# Side-chain substitutions in a minibinder against PaaX

The site on PaaX, a bacterial repressor of the phenylacetic acid degradation operon, presents hydrophobic side chains on β-strands, bordered by loops with charged residues and exposed backbone. A binder has to cover the nonpolar patch without leaving the polar groups around it unpaired. All structures and outcomes here are computed predictions, and none comes from an assay.

Target sequence: MKKRKKHLHQGSYTSDLLVEIGDYLVDMCEGFEYPRIAGYHGVGAVQEFKYAKALSEKRDALYRLKRSKFIETNKIADKMMDRITNKGLEEYLYQKVMRADLLSEGKFCLVIFDIPEDRRDIRGEIRRFLSCAAFIPIQKSVWASPFDAAEELSKFFKFNGRRKWIRIFTADES

Starting binder: MLTPERVREIMDENIDAYREVFDREGPLALLNKMRRLMSEDPSPEAKRAYREAYADFFEEMAERAR

Structure prediction before any mutation:
Amino acid sequence: MKKRKKHLHQGSYTSDLLVEIGDYLVDMCEGFEYPRIAGYHGVGAVQEFKYAKALSEKRDALYRLKRSKFIETNKIADKMMDRITNKGLEEYLYQKVMRADLLSEGKFCLVIFDIPEDRRDIRGEIRRFLSCAAFIPIQKSVWASPFDAAEELSKFFKFNGRRKWIRIFTADES
Amino acid sequence: MLTPERVREIMDENIDAYREVFDREGPLALLNKMRRLMSEDPSPEAKRAYREAYADFFEEMAERAR
């Protein structure tokens, strides 16, 4: 059995909080720019989330993010500050892909991948991820989904270094 | 309103029909059928429930295409 990454349950408050933190960071940095986002220490101080809950629920969700190592606490100038980790950023992008809305009638998101023969581990990883994201194979190494996921997929595969092997399109069926 | 439990029931009730559409009409026809079903309840909760319930089916389809 292949080792599987644990993902936050879709629709959980914990996943919502991570997405809100990530969206906030992207907005503050005027786009997804890894070096700027990785350098920001202050995510634990964000007080006004769109899906605000009782303070105890928010505190519990932050604790779960830290326990899963999506958020980490560092000592900066004698203060304890929270930042999003690389694992947290990858999970944020994963959750953004899984939250894509449906494309309009007649449109599909297409993914085409061409993985070196000696990297079957990466091909398996991509196939499992695409299955979780509601893609099915239409040809060998050509997968399609009815979800509007192209932009978020591009960010996800760029972040994990797979983008060079993957072509992504939103296509109309003629 | 569709619950995750109800979505899984619908999936289980229709799984053989989905396999037949995939085999007989092809994968795009299956995706169009699924899009139509998901469009009946446009709520984000229903879409997440459909995506989650279909993940195992999608993995099955990927294994059959090997």

The 66-residue binder meets the site mainly with its second and third helices. Each step alters the template, meaning the best design so far. Substituted residues belong to the binder, and the residues they contact belong to the target.

## Step 1: Pro27→Ala and Phe58→Ile

Pro27 rests on the target's Ile136, Pro137 and Ile138, and Phe58 on Ser131, Ala134 and Ile136. The variant scores below the template. It has no reliable pose, possibly because both substitutions shrink side chains covering Ile136.

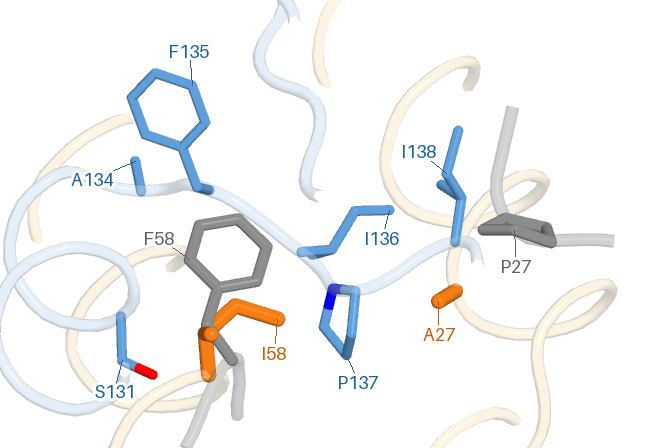
Pro27→Ala and Phe58→Ile near Ser131 and Ala134 through Ile138, with old side chains gray, new ones orange and target residues blue. Each close-up shows one of several predicted models, with close polar atoms joined by dashes; the description keeps to bonds found in a majority of the models.

## Step 2: Asn32→Leu and Ala55→Leu

Asn32, in helix 2, grazes Phe108 and Glu173, while Ala55, in helix 3, has no stable contact. The score is essentially unchanged. Leu32 meets Gly106 and Leu55 brushes Ser131, Phe135 and Ile136. However, the pose shifts and the binder's Leu31 and Arg35 leave Phe108, so gains may cancel losses.

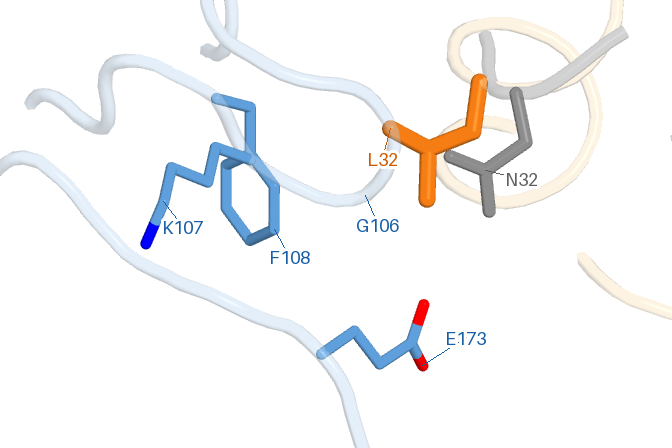
Asn32→Leu beside target Gly106, Lys107, Phe108 and Glu173.

## Step 3: Pro27→Ala

Only the proline lying on Ile136 through Ile138 is replaced. This is computed to be unfavorable. Again no dependable pose emerges, suggesting that this template needs the ring's packing or rigidity near the start of helix 2.

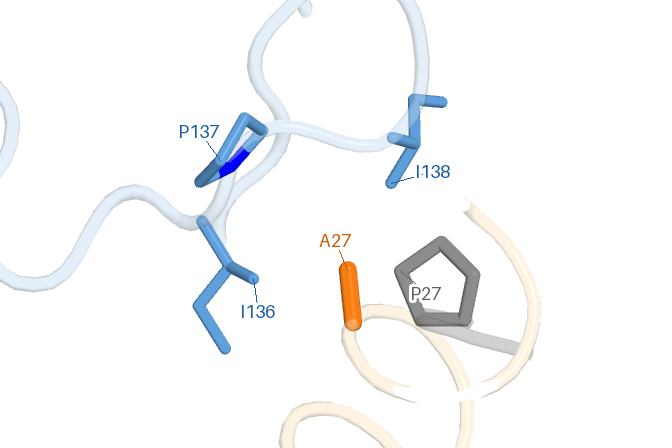
Pro27→Ala beside target Ile136, Pro137 and Ile138.

## Step 4: Glu59→Gln

Glu59, in helix 3, forms a salt bridge with the target's Arg4. The variant scores level with the template. Neutral Gln59 gives up the bridge and just reaches Arg128 and Ser131, so that ion pair probably contributes little.

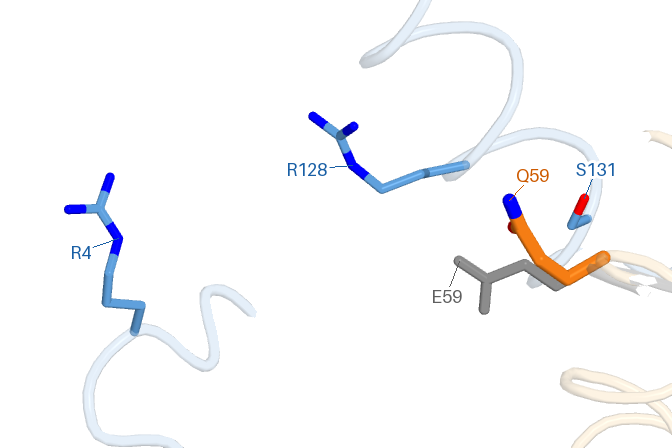
Glu59→Gln with target Arg4, Arg128 and Ser131.

## Step 5: Arg48→Gln and Arg51→His

In helix 3, Arg48 lies against Gln10 and Gly11. Arg51 hydrogen-bonds to the backbone of Met98 and Ala100 and contacts Met98 and Phe147. The pair is computed to be neutral. In a shifted pose, Gln48 bonds to the backbone of Leu8 and Gln10, and His51 sits against Tyr94, Met98 and Ala134, perhaps compensating for the lost arginine contacts.

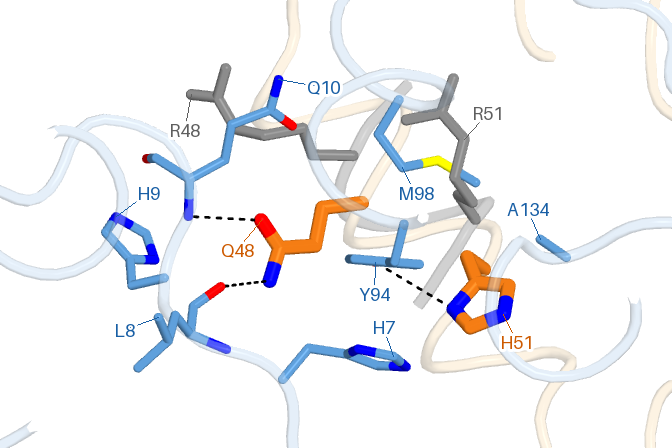
Arg48→Gln and Arg51→His near target Leu8, Gln10, Tyr94, Met98 and Ala134.

## Step 6: Leu31→Ile, Lys47→Leu and Ala65→Asn

Leu31 sits centrally, on Phe108, Ile136, Ala144, Ser145 and Pro146. Lys47 pairs with Asp101 and lies along Leu102, and Ala65 touches Pro137. The variant is far more likely to bind, by the model, and becomes the template.

Ile31 keeps its predecessor's partners except Ser145, Leu47 stays on Leu102 without the salt bridge, and Asn65 has no persistent contact. The binder's Asn32 settles on Phe108, and its Arg36 gains a salt bridge to Glu105. Leucine may suit the nonpolar Leu102 better than lysine does, but the three effects cannot be separated.

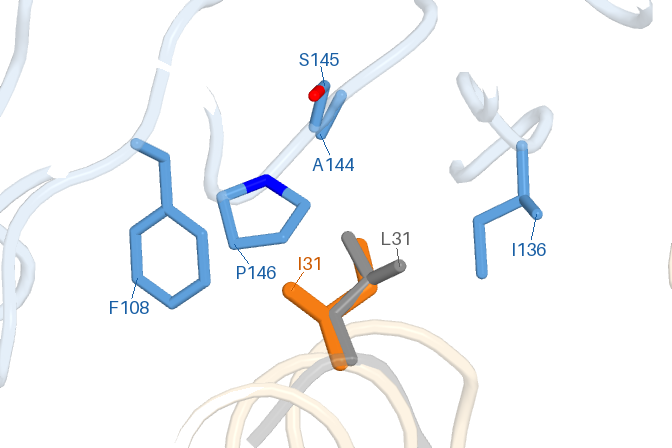
Leu31→Ile among target Phe108, Ile136, Ala144, Ser145 and Pro146.

## Step 7: Leu37→Val

Leu37, in helix 2, makes no lasting target contact. The substitution is computed to be favorable and is carried forward. Val37 is also off the interface, but the binder's Leu30 now reaches Ile136, and its Leu47 adds Asp101 and Phe147. The effect is presumably indirect, perhaps through how the helices settle together.

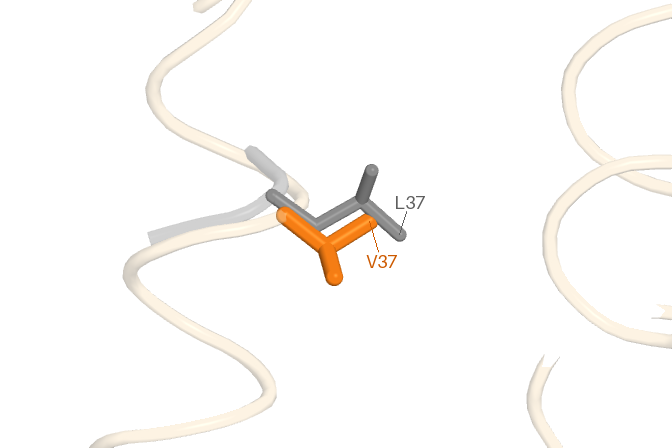
Leu37→Val, with no target residue close enough to draw.

## Step 8: Leu30→Tyr, Arg48→Asn and Arg66→Thr

Leu30 lies on Ile136, Arg48 lies on Gln10 and Gly11, and the terminal Arg66 skims Lys140. This combination scores far below the template. Tyr30 and Asn48 scarcely reach Ile136 and Gln10, respectively, Thr66 has no regular partner, and the binder's Ala62 loses Arg127 and Trp143. Packing seems to loosen in several places, with no single cause isolated.

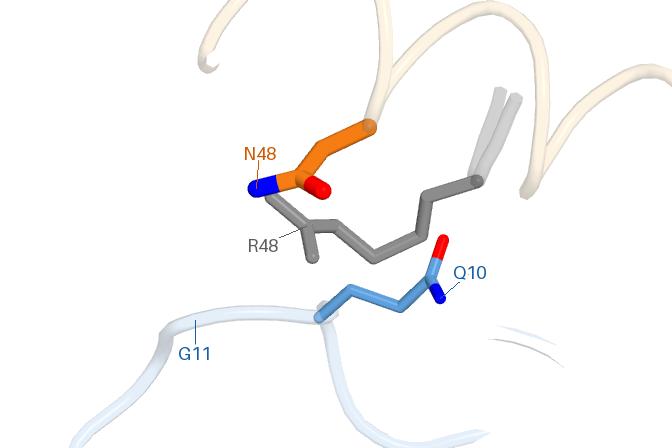
Arg48→Asn beside target Gln10 and Gly11.

## Step 9: Pro27→Leu, Leu30→Tyr and Glu59→Gln

In this template Pro27 contacts Ile138, Leu30 contacts Ile136, and Glu59 only brushes Ser131. The result is much less likely to bind, by the model, and cannot be placed with confidence. Gln59 was harmless earlier, so crowding by the larger residues at 27 and 30 is the likelier explanation.

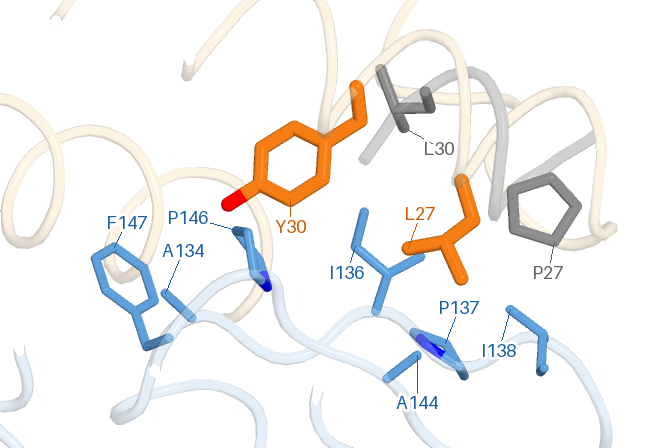
Pro27→Leu and Leu30→Tyr near target Ile136, Pro137, Ile138 and Pro146.

## Step 10: Phe22→Tyr and Pro27→Ala

Phe22, in helix 1, has no consistent target contact at this stage, and Pro27 rests on Ile138. The pair scores above the template and replaces it. Tyr22 lightly touches Pro137, and Ala27 keeps Ile138. Alanine was unfavorable in step 3, so either Tyr22 or the intervening substitutions may make the ring dispensable. The contacts alone do not explain the gain.

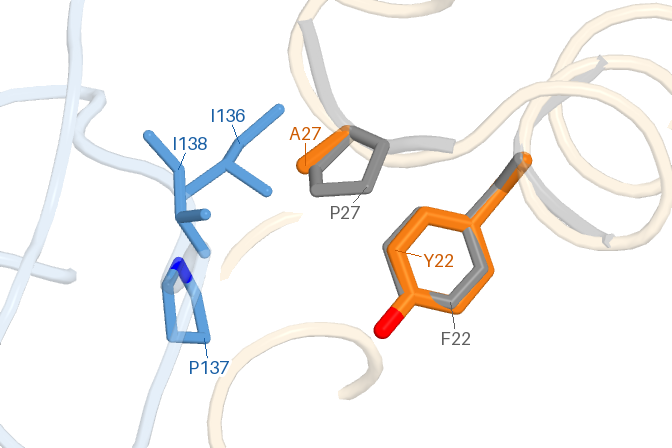
Phe22→Tyr and Pro27→Ala beside target Ile136, Pro137 and Ile138.

## Step 11: Tyr50→Trp and Tyr54→Ser

Neither of these helix 3 tyrosines holds a target contact. Replacing them is computed to be strongly unfavorable. Ser54 meets Ala134 and Trp50 finds no partner, while the pose shifts and the binder's Met61 leaves Ile136. Changing these ring sizes may disturb the binder's own packing.

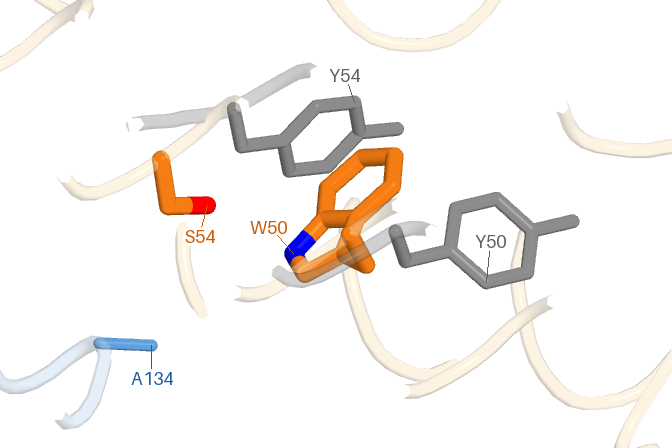
Tyr50→Trp and Tyr54→Ser with target Ala134.

## Step 12: Phe58→Gln and Arg66→Trp

Phe58 covers Ala134 and Ile136 and has a backbone hydrogen bond with Ser131. Arg66 has one with Lys140, but lies near the like-charged Arg127. The variant scores far below the template. Gln58 bonds with Ser131 and the Phe135 backbone but leaves Ala134 and Ile136, while Trp66 contacts Arg127 and Pro137. The pose moves and the binder's Arg36 loses Glu105. The new polar contacts probably cannot replace the lost hydrophobic cover.

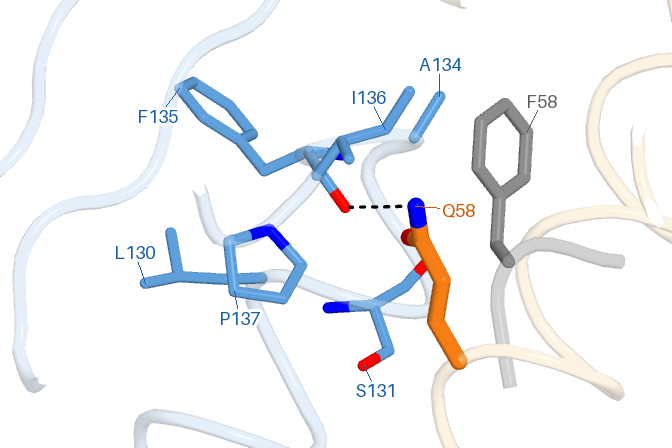
Phe58→Gln near target Ser131, Ala134, Phe135 and Ile136.

## Step 13: Tyr54→Ser and Phe58→Ile

Tyr54 has no regular target partner, whereas Phe58 lies over Ala134 and Ile136. By the model, the variant is about as likely to bind as the template. Ser54 grazes Ala134, and Ile58 fits against Ser131, Ala134, Phe135 and Ile136. Position 58 thus seems to need nonpolar bulk more than an aromatic ring. Tolerance of Ser54 here also casts suspicion on Trp50 in step 11.

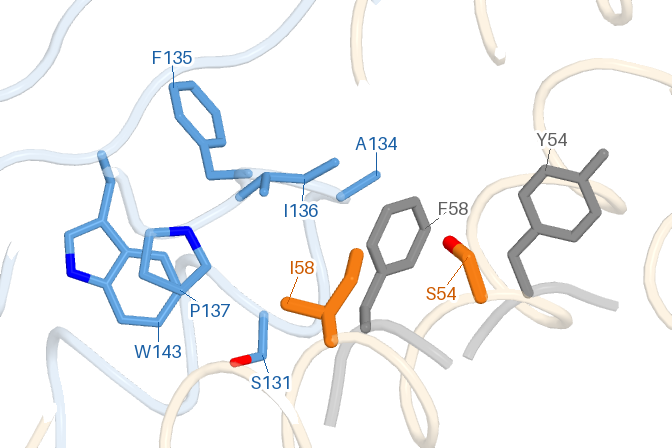
Tyr54→Ser and Phe58→Ile near target Ser131, Ala134, Phe135 and Ile136.

## Step 14: Arg48→Gln, Phe58→Ile and Met61→Leu

Arg48 contacts Gln10 and Gly11, close to the positive Arg99. Phe58 and Met61 both touch Ile136. This set is computed to be unfavorable. In a shifted pose, Gln48 hydrogen-bonds to Gln10 and Ile58 keeps Ala134 and Ile136, but Leu61 falls out of contact. Gln48 and Ile58 each appeared in neutral steps, which points tentatively to the shorter, branched Leu61.

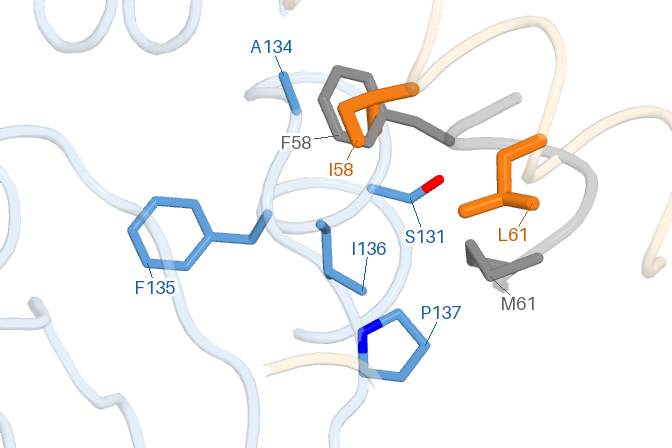
Phe58→Ile and Met61→Leu near target Ala134, Ile136 and Pro137.

## Step 15: Leu47→Trp

Leu47 nestles against Asp101, Leu102 and Phe147. With tryptophan, the design is far less likely to bind, by the model. Trp47 has the same partners, yet the binder's Leu30 loses Ile136, and its Phe58 and Asn65 lose backbone hydrogen bonds with Ser131 and Arg127. The bulky ring may lever the binder away from those distant contacts.

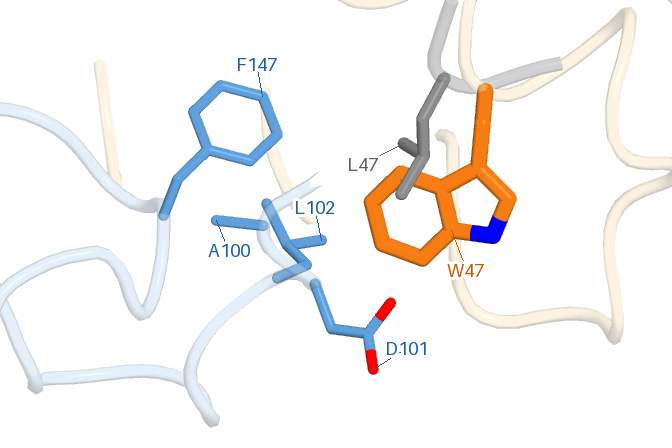
Leu47→Trp among target Ala100, Asp101, Leu102 and Phe147.

## Step 16: Ile31→Thr and Ser39→Phe

Ile31 contacts Phe108, Ile136, Ala144 and Pro146, while Ser39 only skims Leu102. The score stays about the same. Thr31 retains just Phe108 and Pro146, and Phe39 has no stable partner. As the pose shifts, the binder's Asn32 and Arg35 gain hydrogen bonds to the Gly106 and Ser104 backbone, possibly offsetting the thinner packing.

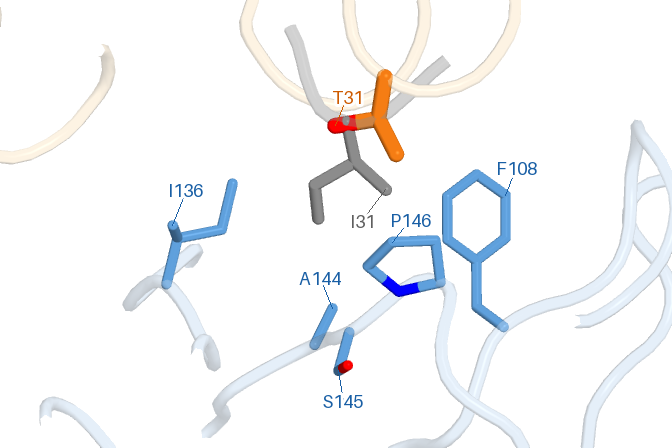
Ile31→Thr among target Phe108, Ile136, Ala144 and Pro146.

## Step 17: Tyr22→Glu and Pro42→Leu

Tyr22 lightly touches Pro137, and Pro42, in the loop between helices 2 and 3, grazes Leu102. The pair is computed to be highly unfavorable, with no trustworthy pose. Such light contacts hardly account for this. A charge near the hydrophobic strand or a looser loop could be responsible.

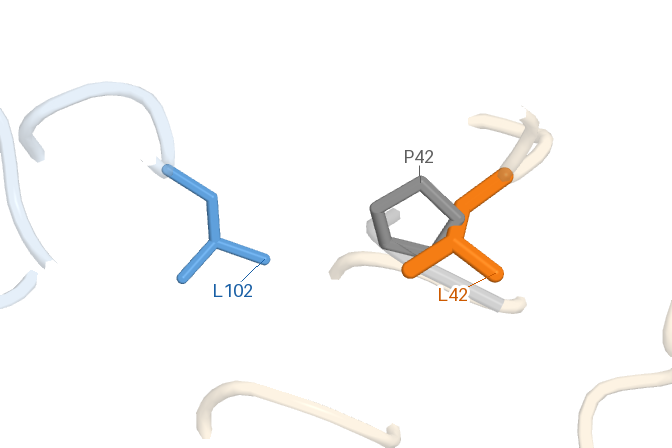
Pro42→Leu beside target Leu102.

## Step 18: Ile31→Met and Pro42→Met

Ile31 occupies the patch around Phe108 and Pro146, and Pro42 lies at the edge of Leu102. The variant scores far below the template and has no well-defined placement. Loss of Pro42 is shared with step 17, hinting that it shapes the loop, although the longer Met31 may also fit poorly.

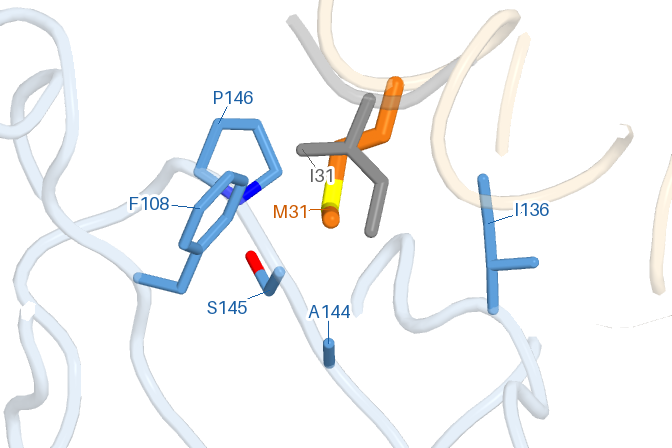
Ile31→Met among target Phe108, Ile136, Ala144 and Pro146.

## Step 19: Met61→Ala

Met61 reaches from helix 3 to Ile136. Truncating it is computed to be strongly unfavorable. Ala61 only brushes Ile136 and Pro137, and the binder also loses the contacts of Leu30 with Ile136, Arg36 with Glu105 and Leu47 with Asp101. Together with step 14, this suggests that methionine's reach helps seat the interface.

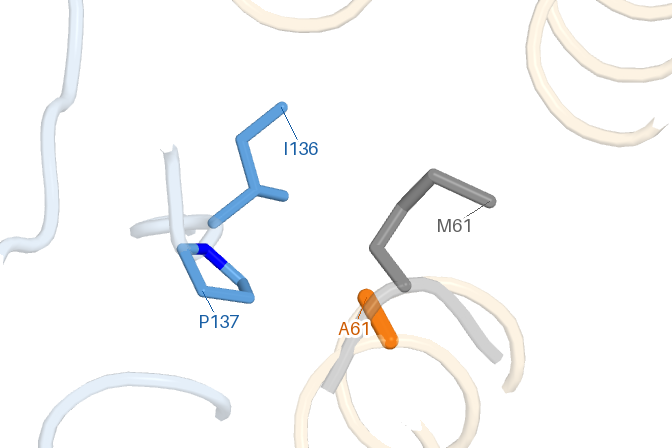
Met61→Ala beside target Ile136 and Pro137.

## The final design

The best design comes from step 10 and carries Phe22→Tyr, Pro27→Ala, Leu31→Ile, Leu37→Val, Lys47→Leu and Ala65→Asn. It scores far above the starting binder, and its interface is predicted with confidence.

Final binder: MLTPERVREIMDENIDAYREVYDREGALALINKMRRVMSEDPSPEALRAYREAYADFFEEMAERNR

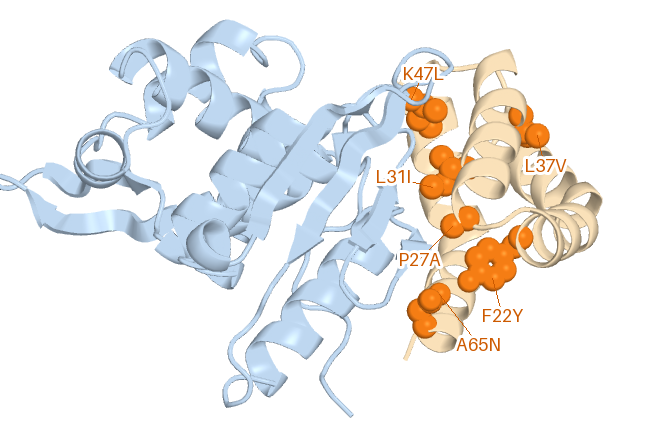
The final complex, with the target pale blue, the binder pale orange and side chains that differ from the start as orange spheres.

## What the target wants from a binder

The predictions favor well-fitted nonpolar cover over the target's Phe108, Ile136, Ile138 and Pro146, supplied by the binder's Ala27, Leu28, Leu30, Ile31, Phe58 and Met61. Position 61 does best with methionine's length. Isoleucine at 58 and threonine at 31 are tolerated in some combinations, and the preference at 27 depends on context. The target's Leu102 and Phe147 form a second patch, covered by the binder's Met38 and Leu47.

At the rim, the binder's Arg35 and Arg51 are modelled hydrogen-bonding to target backbone, and its Arg36 pairs with Glu105, although Arg51 proved replaceable alongside Gln48. The starting design's salt bridges from positions 47 and 59 appear dispensable.

The predictions argue against tryptophan at 47 and alanine at 61. With less certainty, because these came in combinations, they also disfavor tyrosine at 30, tryptophan at 50, glutamine at 58, leucine at 61 and replacing Pro42.